# Recognizing an acidic helix and strand on a HicB antitoxin

A binder that covers an acidic surface has to displace water from carboxylates while finding enough nonpolar contact to repay the cost. That was the problem posed by a type II toxin-antitoxin system HicB family antitoxin from an Acidobacteriota bacterium. Its site combined a helical face with a neighbouring strand, and both mixed acidic side chains with hydrophobic ones.

Target sequence: MAVVHIEAEIPWRIRRVYGEHWVGICDPLELTVESETWADLMEDIALTLDAMLHDLLSNNELDQFLQDRGWTAHGPTDGAEAVRFDVPFIPALVQPDDSTAAFHR

Starting nanobody sequence: EVQLVESGGGLVQAGGSLRLFCAASGFTVSDVIMAWLRQAPGKRREWVALINKNGNTNYADSVKDRFTISRDNAKNTVSLQMNSLKPEDTAIYFCARFGPGVKVLWGQGTQVTVSS

The predicted pose of the binder on its target:
Amino acid sequence: MAVVHIEAEIPWRIRRVYGEHWVGICDPLELTVESETWADLMEDIALTLDAMLHDLLSNNELDQFLQDRGWTAHGPTDGAEAVRFDVPFIPALVQPDDSTAAFHR
Amino acid sequence: EVQLVESGGGLVQAGGSLRLFCAASGFTVSDVIMAWLRQAPGKRREWVALINKNGNTNYADSVKDRFTISRDNAKNTVSLQMNSLKPEDTAIYFCARFGPGVKVLWGQGTQVTVSS
Repeated sequence: MAVVHIEAEIPWRIRRVYGEHWVGICDPLELTVESETWADLMEDIALTLDAMLHDLLSNNELDQFLQDRGWTAHGPTDGAEAVRFDVPFIPALVQPDDSTAAFHR
Repeated sequence: EVQLVESGGGLVQAGGSLRLFCAASGFTVSDVIMAWLRQAPGKRREWVALINKNGNTNYADSVKDRFTISRDNAKNTVSLQMNSLKPEDTAIYFCARFGPGVKVLWGQGTQVTVSS
């Protein structure tokens, strides 16, 4: 097994849903992930990105996908061998209610 | 409602075999990436096998040649055939759906225990 390091800026908006669980939304990739804890969400996001890149690799679409987004990959040769992708992402905690307007009657 | 339900887990001796099943409802398994993942005690969850819309499969190196993922479009199910099981294969196994434009969904998991 080989590790391929991805250089990318992959923003994720993270918010807590009323007393239940955490939601991560990646608008550039159109992904939504929900998990019970912050730590689980971070792991689930990483796993989702790894799995998605594996699918792209198996379809011979990975190079074009990276090029279209200006991402680069560093690691072992492009083979049919199994690899693990180390994909960085940028979690940003957002407020569930970001309204700042005062309302008066 | 979208759901994934895993089954087929259990206790097995090393060298044995098990077949896991994942029943999907609320979506078509051939329209997305379907995967099996596992989480061993005290370890991170890891992907094990995937099958995409085109039927292409990919496997983690640790299970290659021992595990086989397959899809039954008529039953809307995905299965994982696990042969030559080892104690290190002991984990909770999860069925999952992935893909661009798709909300990632995890099943509740099914326990596989391989005794030495």

All structures were predicted, and every verdict on binding came from computed assessments of their interfaces rather than from measurement. Residues are numbered sequentially along each chain, without an antibody numbering scheme.

In the starting model, the nanobody's CDR3 made backbone hydrogen bonds to the target strand, while CDR1, CDR2 and several framework residues met the helix. Each round altered the best design so far, called the baseline, and was compared with it.

## 1. G99M and G101K

All told, the G99M and G101K variant was predicted to bind more weakly, and it was dropped. In the baseline's CDR3, Gly99 had grazed target Leu31, and Gly101 had shared a backbone hydrogen bond with target Glu30. The variant could not be placed reliably, so its contacts were unknown. Glycine fits tight spaces and unusual backbone angles, and long side chains may have crowded or distorted the loop.

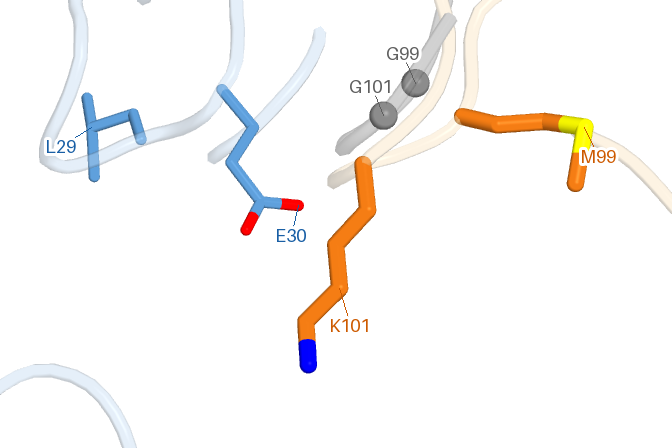
G99M and G101K beside target Leu29 and Glu30, with old side chains in gray, new ones in orange and target residues in blue. Each close-up shows one of several predicted models, with close polar atoms joined by dashes; the discussion ignores those that don't recur across predictions.

## 2. L50Y and N58R

With L50Y and N58R included, the binder was expected to underperform the baseline, and neither change was kept. Both CDR2 residues had rested lightly on the helix, Leu50 near target Ala51, His54 and Asp55, and Asn58 near target His54 and Ser58. No dependable model of the new complex emerged. Both replacements were larger, so a shortage of room was one possible cause.

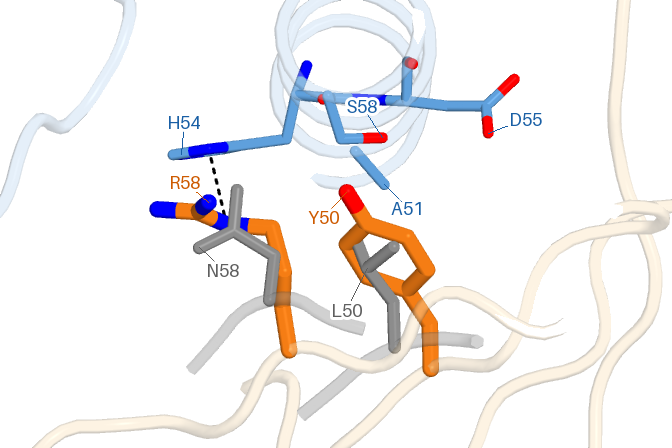
L50Y and N58R with target Ala51, His54, Asp55 and Ser58.

## 3. F98V and V102F

With F98V and V102F, the design likely ranked below the baseline in predicted binding and was set aside. Binder Phe98 had lain against target Thr48 and Ala51, whereas Val102, further along CDR3, had only skimmed target Glu30, Leu31 and Thr32. The variant's position on the target was uncertain. The pair removed a ring from an established contact and added one at a marginal position, and either step could have been costly.

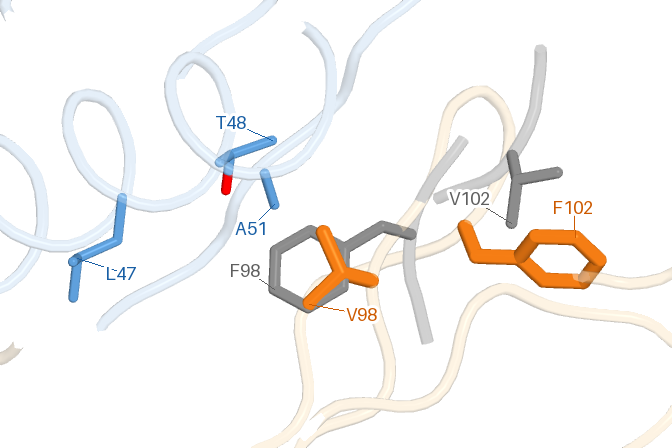
F98V and V102F with target Leu47, Thr48 and Ala51.

## 4. N52H and G101D

Overall, the N52H and G101D variant was predicted to bind about as well as the baseline, which stayed in place. In CDR2, His52 preserved the asparagine's hydrogen bond and packing with target Asp55 but lost its bond to target Asn59. In CDR3, Asp101 retained the backbone bond to target Glu30, packed against that residue and added a backbone bond to target Leu29. It also brought a negative charge close to the glutamate. Binder Leu50 gained contact with target Ala51, and these gains and penalties may have cancelled.

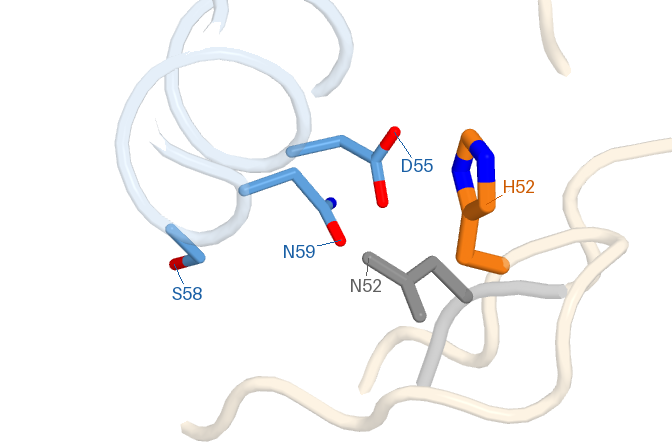
N52H with target Asp55, Ser58 and Asn59.

## 5. V102R

Carrying V102R, the binder was expected to track the baseline closely, and the change was not adopted. Like the valine before it, this CDR3 arginine made only glancing contact with target Glu30 and Thr32. Elsewhere, binder Asn54 gained a hydrogen bond to target Asn59, while binder Leu37 lost its packing against target Leu47. The added positive charge formed no salt bridge, which may explain why it brought no benefit on an acidic surface.

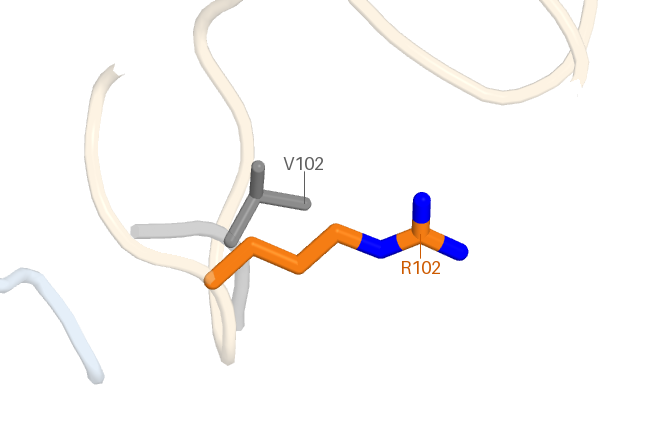
V102R, with no target residue near enough to be drawn.

## 6. F98I and V104T

With F98I and V104T, the design likely ranked above the baseline in predicted binding, and both changes were carried forward. In CDR3, Ile98 only brushed target Thr48 and Ala51, where phenylalanine had packed. Binder Thr104 gave up the valine's contact with target Thr48 but kept its backbone bond to target Thr32 and its packing against target Val33. It also made a new hydrogen bond to the backbone of that Thr32.

Threonine has nearly the shape of valine, with a hydroxyl that can satisfy a polar group on a strand edge. This was a plausible source of the gain, although neither change was tested alone.

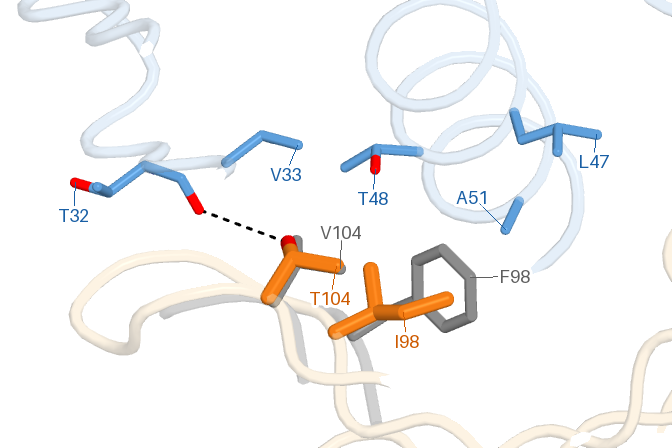
F98I and V104T with target Thr32, Val33, Leu47, Thr48 and Ala51.

## 7. P100S and K103Y

On balance, the P100S and K103Y variant was predicted to bind more weakly and was discarded. In CDR3, Pro100 had lightly touched target Leu29, Glu30 and Leu31. Binder Lys103 had lain along target Thr32 and Glu34, forming a salt bridge with the latter. The variant gave no trustworthy binding geometry. Tyrosine could not supply the lysine's charge, and serine may have loosened the loop, but their effects could not be separated.

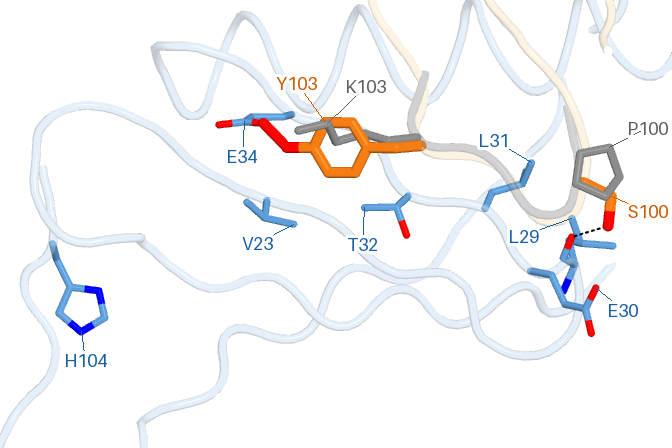
P100S and K103Y with target residues including Leu29, Glu30, Leu31, Thr32 and Glu34.

## 8. P100H and T104M

With P100H and T104M present, the binder was expected to fall far short of the baseline, and both were rejected. Binder Pro100 had made little contact, but Thr104 had held the target strand through hydrogen bonds to Thr32 and packing against Val33. The new complex could not be modelled with confidence. Methionine lacked the threonine's hydroxyl and its strand-favoring branched shape, though the histidine could also have disturbed CDR3.

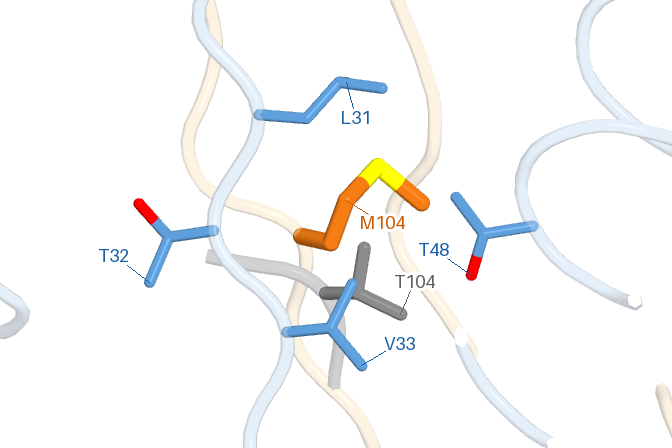
T104M with target Leu31, Thr32, Val33 and Thr48.

## 9. L50R and N52D

With L50R and N52D, the design ranked far below the baseline in computed binding and went no further. Both original CDR2 residues had packed against target Asp55, and binder Asn52 had hydrogen-bonded to target Asp55 and Asn59. Without a reliable placement of the variant, the cause could only be inferred. An aspartate would have faced a like charge with no side-chain hydrogen to donate, and arginine may have been difficult to bury in the leucine's space.

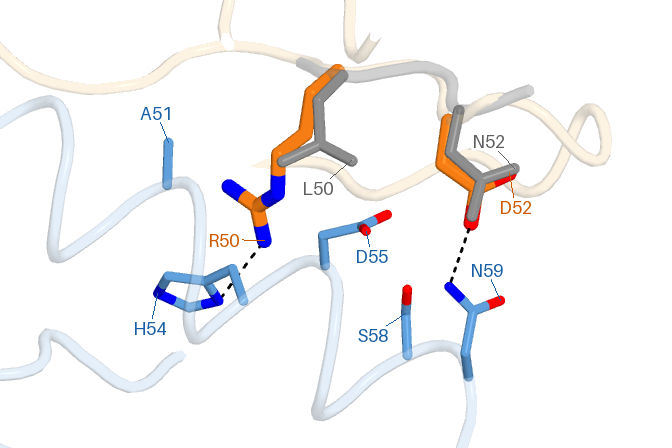
L50R and N52D with target Ala51, His54, Asp55, Ser58 and Asn59.

## 10. I33W

All told, the I33W variant was predicted to bind no differently, so isoleucine stayed. The CDR1 tryptophan maintained contact with target Asp55 and reached target Met52, while binder Pro100 settled against target Leu31. In CDR2, however, Asn52 lost its hydrogen bond to target Asn59, and Asn58 its packing against target Ser58. The large ring appeared to fit, but only by trading some contacts for others.

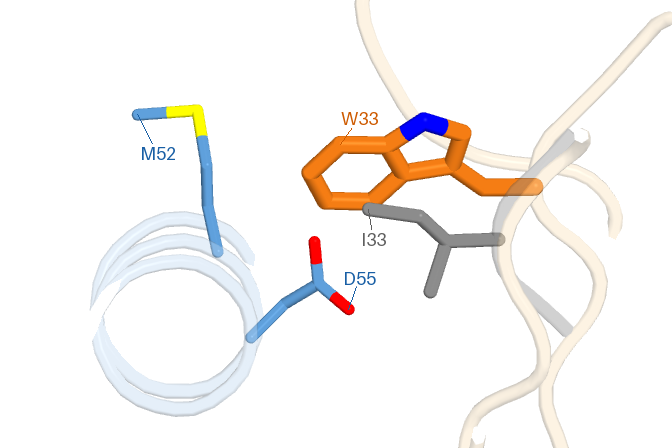
I33W with target Met52 and Asp55.

## 11. I33L and P100D

With I33L and P100D included, the binder was expected to stay level with the baseline, and the pair was not retained. Binder Leu33 packed against target Asp55 as isoleucine had, and Asp100, like proline, scarcely met target Glu30 and Leu31. Framework Trp47 gained contact with target Ala51. Meanwhile, binder Thr104 lost its side-chain bond to the backbone of target Thr32 and its packing against target Val33. A gain on the helix may thus have been offset on the strand.

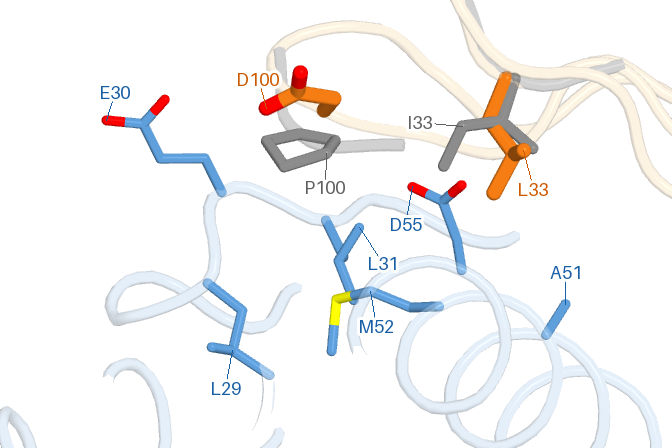
I33L and P100D with target Leu29, Glu30, Leu31, Ala51, Met52 and Asp55.

## 12. P100L

With P100L, the design likely ranked below the baseline in predicted binding, and proline was retained. The CDR3 leucine packed against target Leu29 and Met52, making fuller contact than proline had. Yet binder Leu50 lost its packing against target Asp55, and binder Thr104 its side-chain bond to the backbone of target Thr32. The local hydrophobic gain seemed to come at the expense of the wider fit.

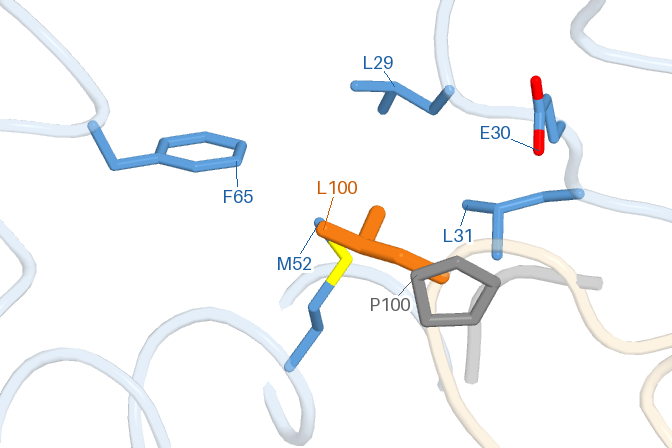
P100L with target Leu29, Glu30, Leu31, Met52 and Phe65.

## 13. I33L

Overall, the I33L variant was predicted to bind more strongly, and it became the baseline. The CDR1 residue still lay against target Asp55, but binder Trp47 gained packing against target Ala51, and binder Pro100 against target Glu30. Moving the side chain's branch point may have let the surrounding surfaces settle together. Because I33L helped alone, P100D had probably masked its benefit in round 11, perhaps by placing an acid near target Glu30.

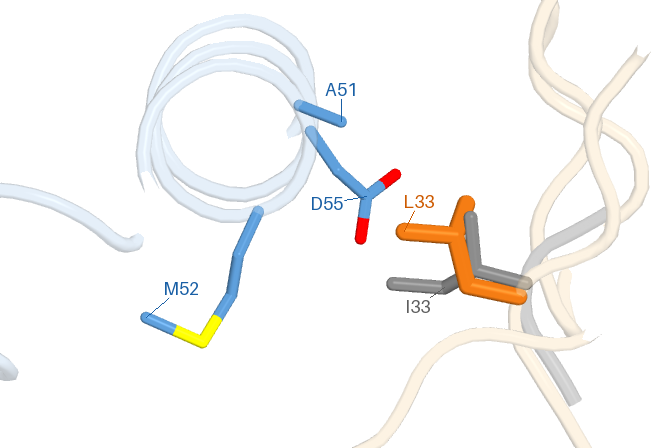
I33L with target Ala51, Met52 and Asp55.

## 14. L50M

Carrying L50M, the binder was expected to match the baseline closely, so leucine remained. The CDR2 methionine kept the contact with target Ala51 and extended to target His54, while framework Trp47 lost its hydrogen bond to target Asp50. A flexible nonpolar side chain appeared acceptable here, with the new contact perhaps balancing the lost bond.

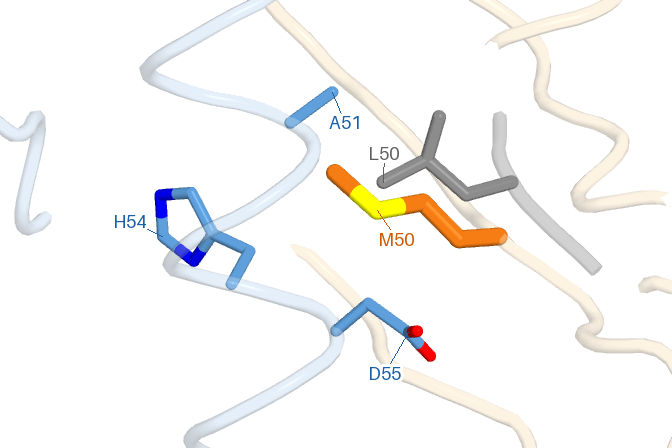
L50M with target Ala51, His54 and Asp55.

## 15. G99V

With G99V, the design ranked far below the baseline in predicted binding and was rejected. Binder Gly99 had made only slight contact with target Leu31, yet its replacement left no convincing bound arrangement. Glycine probably permitted a CDR3 conformation or a close approach that valine could not. This agreed with round 1, where methionine at the same position had been part of an unfavorable pair.

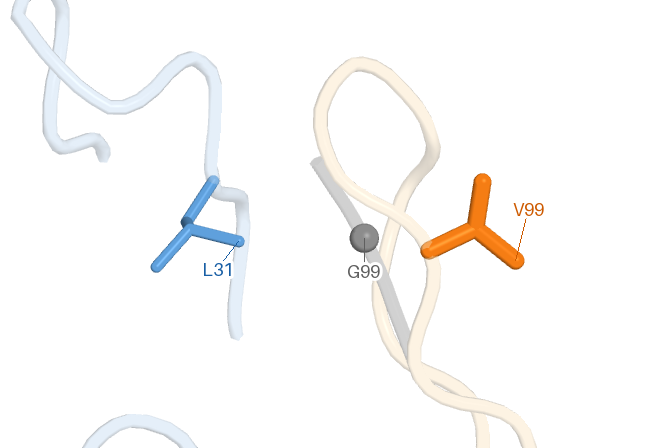
G99V with target Leu31.

## 16. K103P

All told, the K103P variant was predicted to bind more weakly, and lysine was kept. The CDR3 proline still packed against target Thr32 but lost both the packing and the salt bridge with target Glu34. Together with round 7, this suggested that the charge pair mattered, although proline's restricted backbone may also have contributed.

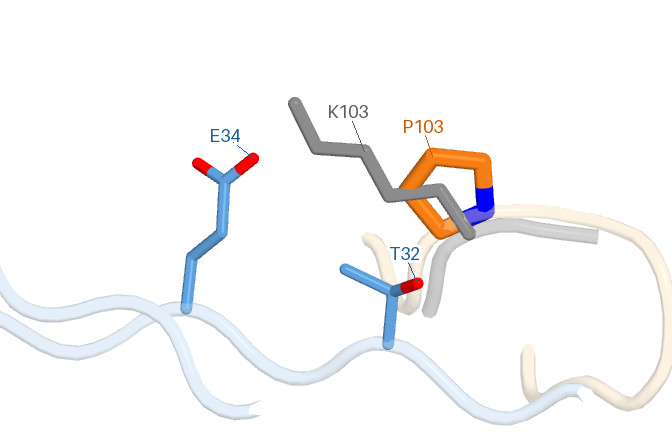
K103P with target Thr32 and Glu34.

## 17. K53E and I98F

With K53E and I98F included, the binder was expected to outbind the baseline, and both were kept. The restored Phe98 in CDR3 packed against target Thr48 and Ala51, which isoleucine had hardly reached. Binder Leu33 gained contact with target Met52, while binder Pro100 lost its packing against target Glu30. In CDR2, Lys53 had lacked a steady partner, and Glu53 now lay near the like charge of target Asp55.

Aromatic packing offered the readier explanation, since the glutamate's contacts suggested no benefit, but the changes were not separated. The result also cautioned against crediting F98I for the gain in round 6.

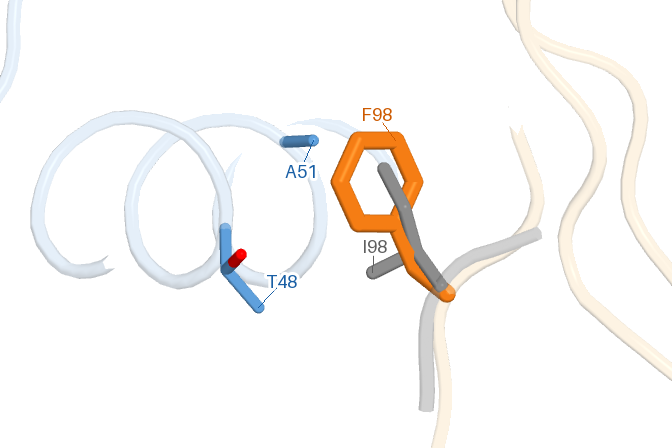
I98F with target Thr48 and Ala51.

## The resulting design and the site's preferences

The best design came from round 17: EVQLVESGGGLVQAGGSLRLFCAASGFTVSDVLMAWLRQAPGKRREWVALINENGNTNYADSVKDRFTISRDNAKNTVSLQMNSLKPEDTAIYFCARFGPGVKTLWGQGTQVTVSS

It differed from the start by I33L, K53E and V104T and ranked far better in predicted binding. Its interface was modelled with moderate confidence.

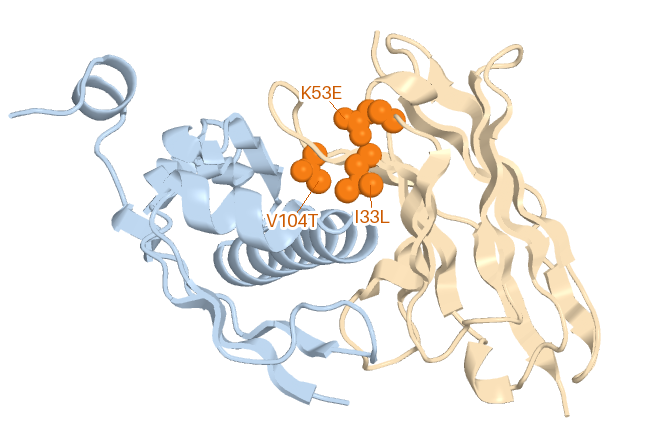
The whole final complex, with the target in pale blue, the binder in pale orange and side chains that differ from the start as orange spheres.

Along the strand, the predictions favored backbone pairing from binder Gly101 and Thr104 to target Glu30 and Thr32, supported by a salt bridge from binder Lys103 to target Glu34. A small branched residue suited binder position 104, although the threonine's extra hydrogen bond did not persist in the final model. Glycine was preferred at binder position 99, and nothing tried improved on proline at 100.

Along the helix, the favored binder placed Phe98 over target Thr48 and Ala51, Leu33 against target Met52 and Asp55, and a medium-sized nonpolar residue at position 50 against target Ala51. The neutral amides of binder Asn52 and Asn56 hydrogen-bonded to target Asp55 and Asn59, respectively. The framework contacts were never varied: binder Leu37, Arg45 and Trp47 covered target Leu47, while binder Arg45 formed a salt bridge with target Asp44 and binder Trp106 packed against that aspartate.

The predictions argued against adding bulk at binder position 99, putting leucine at 100 or removing the charge at 103. Less directly, paired changes cast doubt on tyrosine or arginine at 50, aspartate at 52 and methionine at 104. In general, they favored side chains that fitted the helix while leaving the strand pairing intact.